Interviewer: How does a small protein grip a surface that mixes greasy side chains, charges and exposed loop backbone? That is the problem posed by this site on the bacillithiol system redox-active protein YtxJ from Balneolaceae.

The target is: MSIFKTLGNMFSTKMEVEENFGWHNISTPEEVTDVLAASNEKPQVIYKHSPTCAISYLALKNLEGISDDYRKKAEYHIIDVVGQRSLSNHISEKLAIRHESPQMFVIKEGEVIWNGSHHQVKSNVISELL

The starting minibinder, of 70 residues, is: GPYFRSREEMERYNLEQFRELVREEPEEMREVYRQYERMRRRGLLERYFSPMERLHLRLFAEAYEEYMRQ

A model of the two together, with the target as the first chain:
Amino acid sequence: MSIFKTLGNMFSTKMEVEENFGWHNISTPEEVTDVLAASNEKPQVIYKHSPTCAISYLALKNLEGISDDYRKKAEYHIIDVVGQRSLSNHISEKLAIRHESPQMFVIKEGEVIWNGSHHQVKSNVISELL
Amino acid sequence: GPYFRSREEMERYNLEQFRELVREEPEEMREVYRQYERMRRRGLLERYFSPMERLHLRLFAEAYEEYMRQ
Repeated sequence: MSIFKTLGNMFSTKMEVEENFGWHNISTPEEVTDVLAASNEKPQVIYKHSPTCAISYLALKNLEGISDDYRKKAEYHIIDVVGQRSLSNHISEKLAIRHESPQMFVIKEGEVIWNGSHHQVKSNVISELL
Repeated sequence: GPYFRSREEMERYNLEQFRELVREEPEEMREVYRQYERMRRRGLLERYFSPMERLHLRLFAEAYEEYMRQ
């Protein structure tokens, strides 16, 4: 699914109905540790969002468009990398993965099984992995 | 990345990102541009989009208009 369809969908989504996607805000390093632990029971998705980057808004809307079947297979967590810069750096250090934004991690059994940034941040990654 | 020293730096960065998107998928971006223009002409952008979203849409529109002039 191309990011370009996400741009076109922004208009339709804003005019019709907003759905509550159920993002969990991560604000502390302890919550990151909790997410890693929770991944032993259910897959966890961490999404690093940058409000100052247009591609981040497109990625966010694309992720929110995932089908209900796949949305239910994981827990979804969001971090504002501008407002929570030190937390964002902590995640890069803890996971040993270079900071990018937008950036997404898919975590199972305490391990990052996939990560990607920029145009790679797409809901079909989740549907193909889960 | 997400840490800009000025609004001008942020705008230049995002404009270049949109230039790349338009070059990659011009026919899809034309359809998005038409939707944006219809909404803008009707004065609906402020009703449905935040200031930051409107900034990004304006930068997209600028990139597409530049592409059309080629």

Designer: It has to cover nonpolar surface while satisfying the polar groups it buries. The structures and binding effects here, however believable, are computed and not measured.

Interviewer: In helix 3, binder Tyr48 lies against target Lys14 and Met15. What does Y48R do?

Designer: It gives a predicted gain and becomes the running best. Arg48 hydrogen-bonds to the backbone of target Met10 and Ser12, so a long hydrogen-bond donor probably suits this loop.

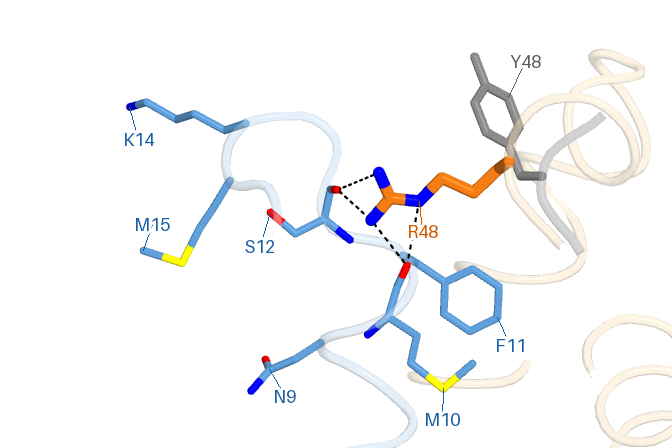
Y48R beside target Met10, Ser12, Lys14 and Met15, with the old side chain gray, the new one orange and target residues blue. In every panel, a dashed line is a polar contact in that particular model; a bond that most other predictions lack is treated as absent in the text.

Interviewer: In helix 2, binder Met29 touches target Phe4 and Leu7, while binder Val32 touches target Leu7 and Phe11. What about M29Y+V32L?

Designer: This mutant is predicted to bind more weakly. No reliable bound arrangement emerges. The larger side chains may crowd the patch in this setting, but neither can be singled out.

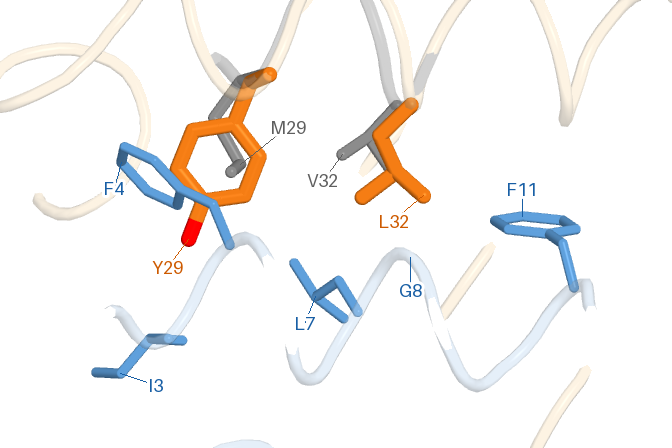
M29Y+V32L near target Phe4, Leu7 and Phe11.

Interviewer: Q17S+R48H replaces binder Gln17, which meets target Ile55 from helix 1, and the backbone-bonding Arg48. How does it fare?

Designer: It brings a predicted loss. Ser17 still reaches Ile55, while His48 rests against target Met15 without the backbone bonds, a plausible cause.

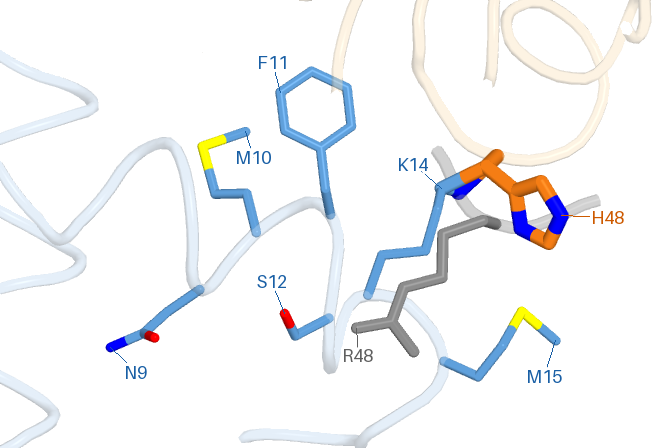
R48H beside target Met10, Ser12 and Met15.

Interviewer: Binder Phe18 in helix 1 contacts target Ala54, and binder Gln35 in helix 2 contacts target Phe11. What follows from F18L+Q35E?

Designer: A large predicted gain, and both changes join the running best. Each keeps its partner, while binder Glu25 and Glu28 form salt bridges with target Lys122. The helices may settle more comfortably, though the credit cannot be divided.

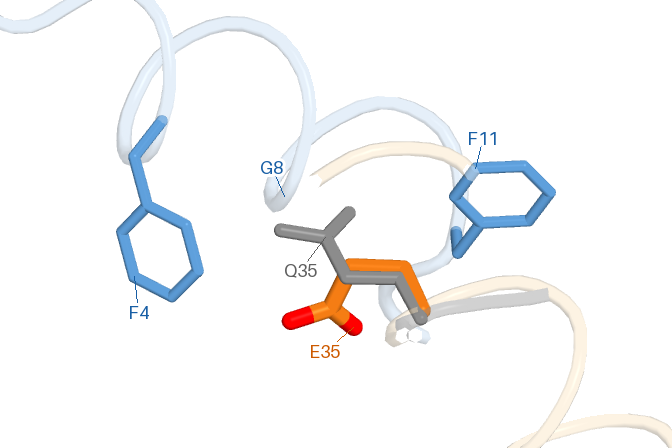
Q35E near target Phe4 and Phe11, with the old binder overlaid on the new pose.

Interviewer: The binder's own Phe4, in its opening loop, covers target Thr52 and Cys53. What happens with F4E?

Designer: The mutant is predicted to bind far more weakly, and its placement is uncertain. A carboxylate is probably a poor substitute for a ring that shields these residues from water.

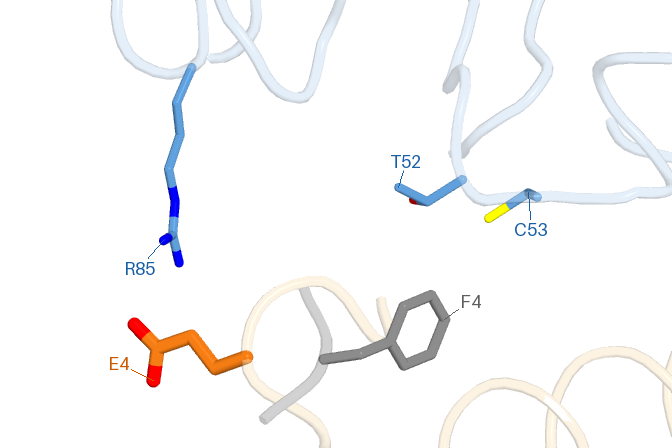
F4E, overlaid on the earlier pose, near target Thr52, Cys53 and Arg85.

Interviewer: Next door, binder Tyr3 hydrogen-bonds to the backbone of target Val81 and leans on target Arg85. And Y3W?

Designer: The predicted loss is large. Trp3 keeps both interactions and adds contact with target Val81 and His99, so the local contacts don't explain it.

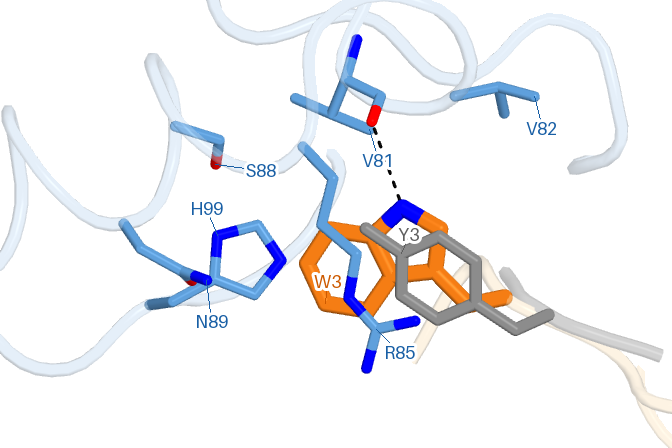
Y3W among target Val81, Arg85 and His99.

Interviewer: Binder Glu28 in helix 2 touches target Ile3 and pairs with Lys122. Binder Leu57 in helix 4 meets target Tyr57. What does E28D+L57I give?

Designer: A predicted loss. Asp28 turns to target Ser2 and Lys5, and Ile57 to target Phe11. The shorter acid and the differently branched chain may fit their former partners less well.

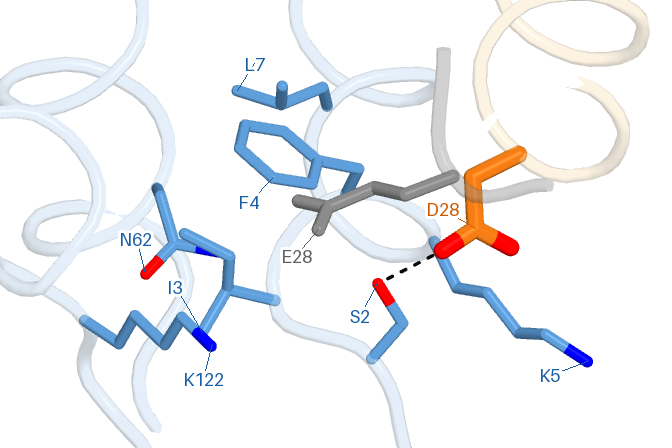
E28D near target Ser2, Ile3, Lys5 and Lys122.

Interviewer: Binder Tyr13 in helix 1 only grazes target Cys53. How does Y13W compare?

Designer: It is predicted to bind more weakly. Trp13 makes fuller contact with Cys53, but binder Phe4 loses its own, suggesting that one ring displaces the other.

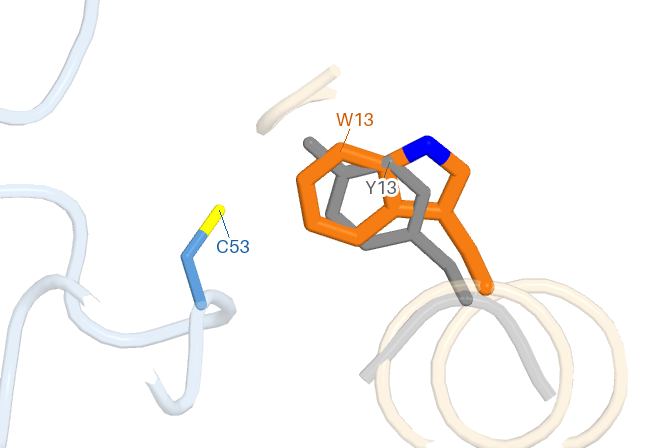
Y13W beside target Cys53.

Interviewer: Binder Asn14 in helix 1 hydrogen-bonds to the backbone of target Thr52 and Ala54, while binder Met52 in helix 4 brushes target Pro51. What of N14T+M52A?

Designer: There is a large predicted loss, with no dependable pose. Threonine probably cannot reproduce the amide's backbone bonds, although Ala52 could contribute.

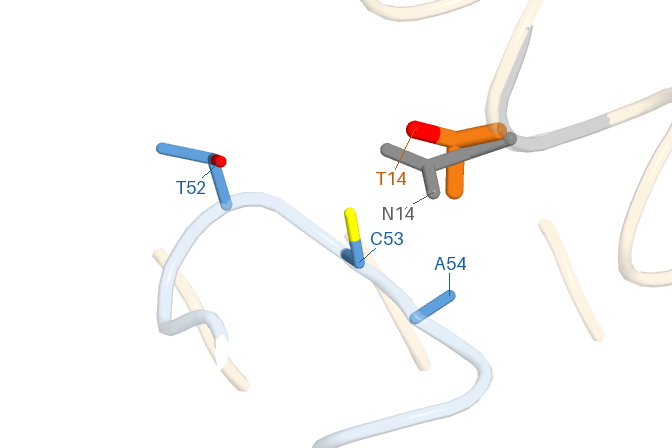
N14T, overlaid on the earlier pose, beside target Thr52, Cys53 and Ala54.

Interviewer: Binder Met10 in helix 1 touches target Thr52, and binder Arg48 now bonds to the backbone of target Phe11. What comes of M10F+R48P?

Designer: That pair is predicted to bind far more weakly, and the complex is poorly defined. Proline cannot donate that bond and may disrupt helix 3, while phenylalanine may crowd Thr52.

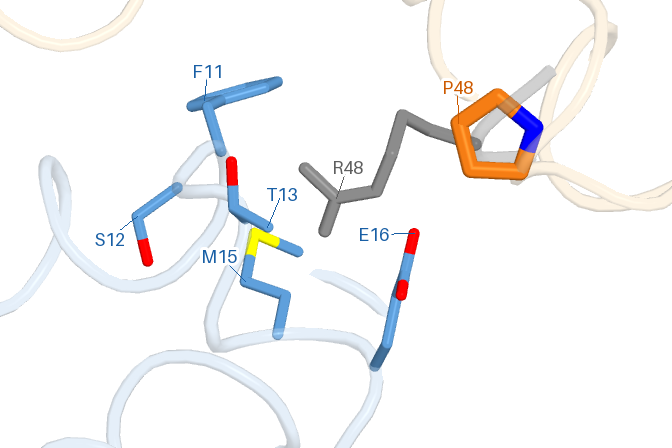
R48P, overlaid on the earlier pose, near target Phe11, Ser12 and Met15.

Interviewer: E28R+E35H replaces two binder acids, Glu28 by target Ile3 and Lys122, and Glu35 by target Phe11. What is the result?

Designer: A large predicted loss. Arg28 scarcely reaches target Asn62 and Lys122, and His35 contacts target Leu7 and Phe11. Positive charge near Lys122 may be unfavorable, but the histidine could matter too.

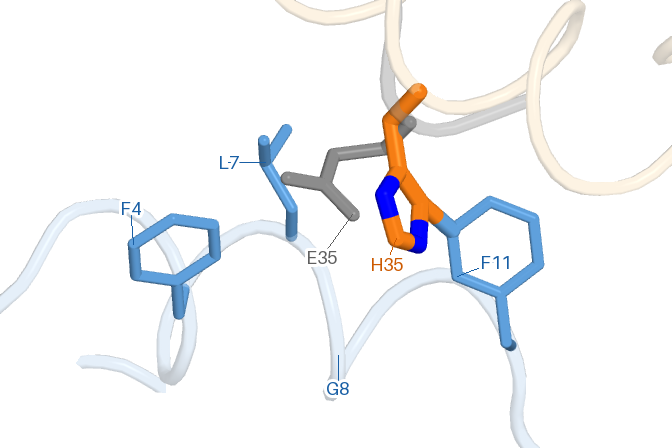
E35H near target Leu7 and Phe11.

Interviewer: And E28Q+V32I, which alters that same Glu28 along with binder Val32, a neighbor of target Leu7?

Designer: Predicted binding is essentially unchanged, so the running best stays. Gln28 still touches target Ile3, and Ile32 target Leu7. The salt bridge from position 28 is gone, which suggests it is dispensable.

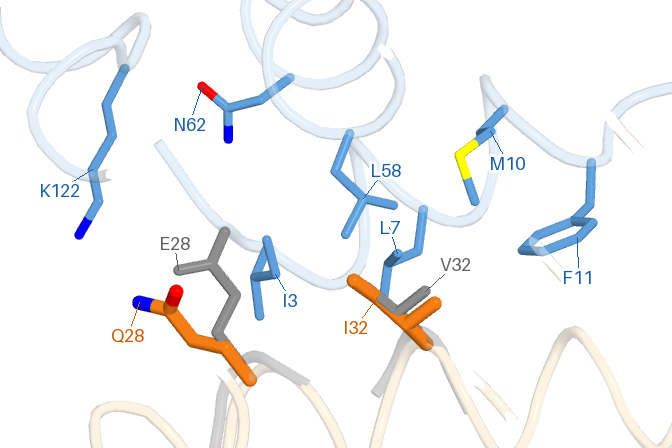
E28Q+V32I near target Ile3, Leu7 and Lys122.

Interviewer: Binder Tyr3 holds target Val81 and Arg85, and binder Phe4 covers target Thr52 and Cys53. How does Y3F+F4L do?

Designer: It is predicted to bind far more weakly, without a trustworthy placement. Both side chains are greasy, so the missing hydroxyl, the missing ring or both probably matter.

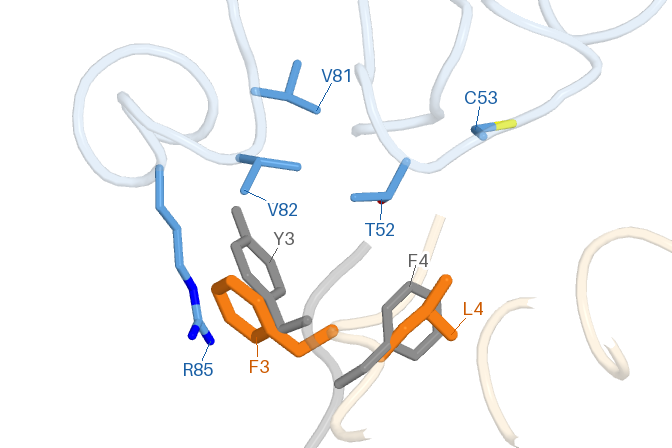
Y3F+F4L near target Thr52, Cys53, Val81 and Arg85.

Interviewer: Binder Leu21 in helix 1 sits against target Ile55 and His119. What if it changes together with Arg48, the partner of target Phe11, in L21M+R48M?

Designer: A large predicted loss follows. Met21 keeps its neighbors and adds target Leu58, but Met48 makes no lasting contact. Losing arginine's hold on the loop seems the likelier cause.

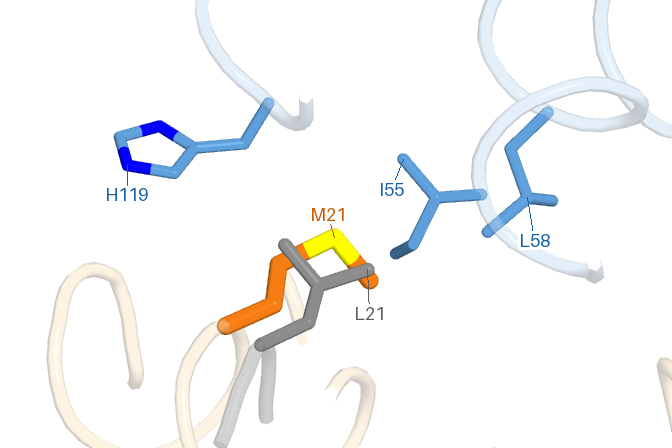
L21M beside target Ile55, Leu58 and His119.

Interviewer: Y3V+L57V changes binder Tyr3, at target Val81 and Arg85, and binder Leu57, at target Tyr57. Where does that lead?

Designer: To a large predicted loss. Val3 has no stable partner, Val57 moves to target Phe11, and the binder shifts. Its Gly1 gains a backbone bond to target Ser101, but its Pro2 loses one to target Thr52. Tyr3 may help position the whole loop.

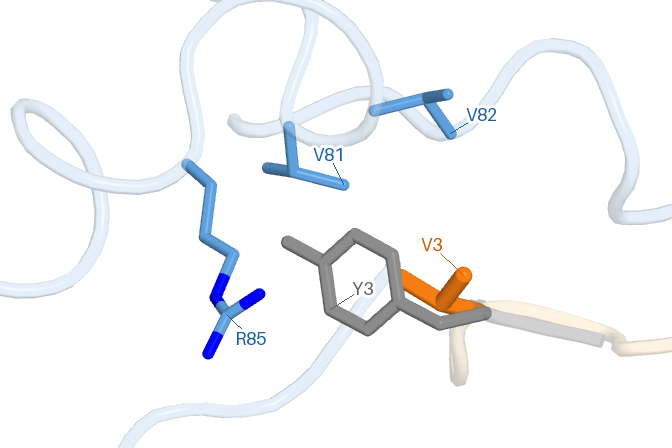
Y3V near target Val81, Val82 and Arg85.

Interviewer: In the running best, binder Met29 now has no consistent contact, and binder Val32 touches target Leu7. What does M29Y+V32L do here?

Designer: Here it is predicted to bind more tightly, and both changes are kept. Tyr29 skims target Leu58, and Leu32 meets target Phe4. Binder Glu53 gains a hydrogen bond to target Tyr57, while binder Glu28 loses its salt bridge. The same pair gives a predicted loss without F18L+Q35E, so those changes may make room for it.

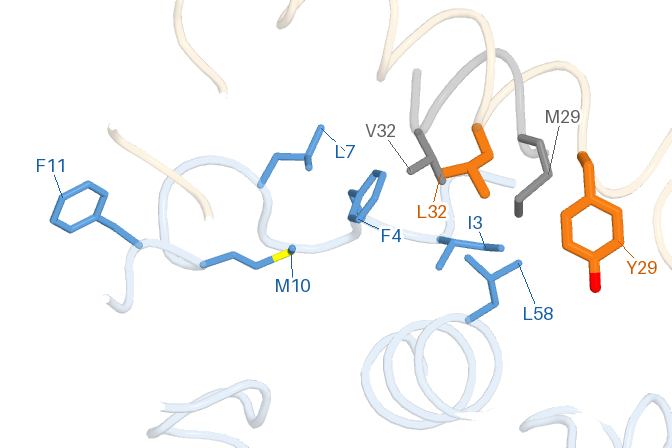
M29Y+V32L near target Phe4, Leu7 and Leu58.

Interviewer: Which design is best overall?

Designer: The one carrying F18L+M29Y+V32L+Q35E+Y48R, a large predicted gain over the start, with a confidently modelled interface.

Its sequence is: GPYFRSREEMERYNLEQLRELVREEPEEYRELYREYERMRRRGLLERRFSPMERLHLRLFAEAYEEYMRQ

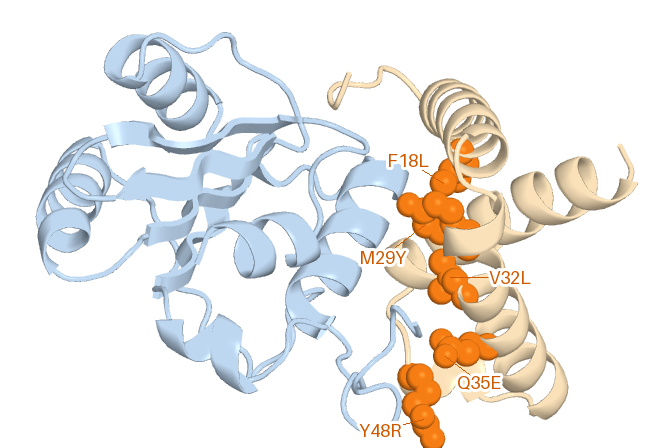
The final complex, with the target pale blue, the binder pale orange and side chains that differ from the start as orange spheres.

Interviewer: What does this target want from a binder?

Designer: The predictions favor side chains that bond to its exposed backbone: binder Tyr3 at target Val81, and probably binder Asn14 at target Thr52 and Ala54. They also favor binder Phe4 over target Thr52 and Cys53, and arginine at binder position 48, although in the final model it simply lies against target Phe11.

Binder Leu18 and Leu21 cover target Ile55, while binder Glu53, His56 and Leu57 surround target Tyr57. The binder's Tyr29 and Leu32 are favored as a pair, and only alongside Leu18 and Glu35. Its position 28 appears to accept glutamate or glutamine.

On the binder, the predictions argue against tryptophan at 3 or 13 and an acid at 4. Less certainly, since those changes come in pairs, they discourage replacing Asn14 or Arg48, putting arginine at 28, or using valine or isoleucine at 57.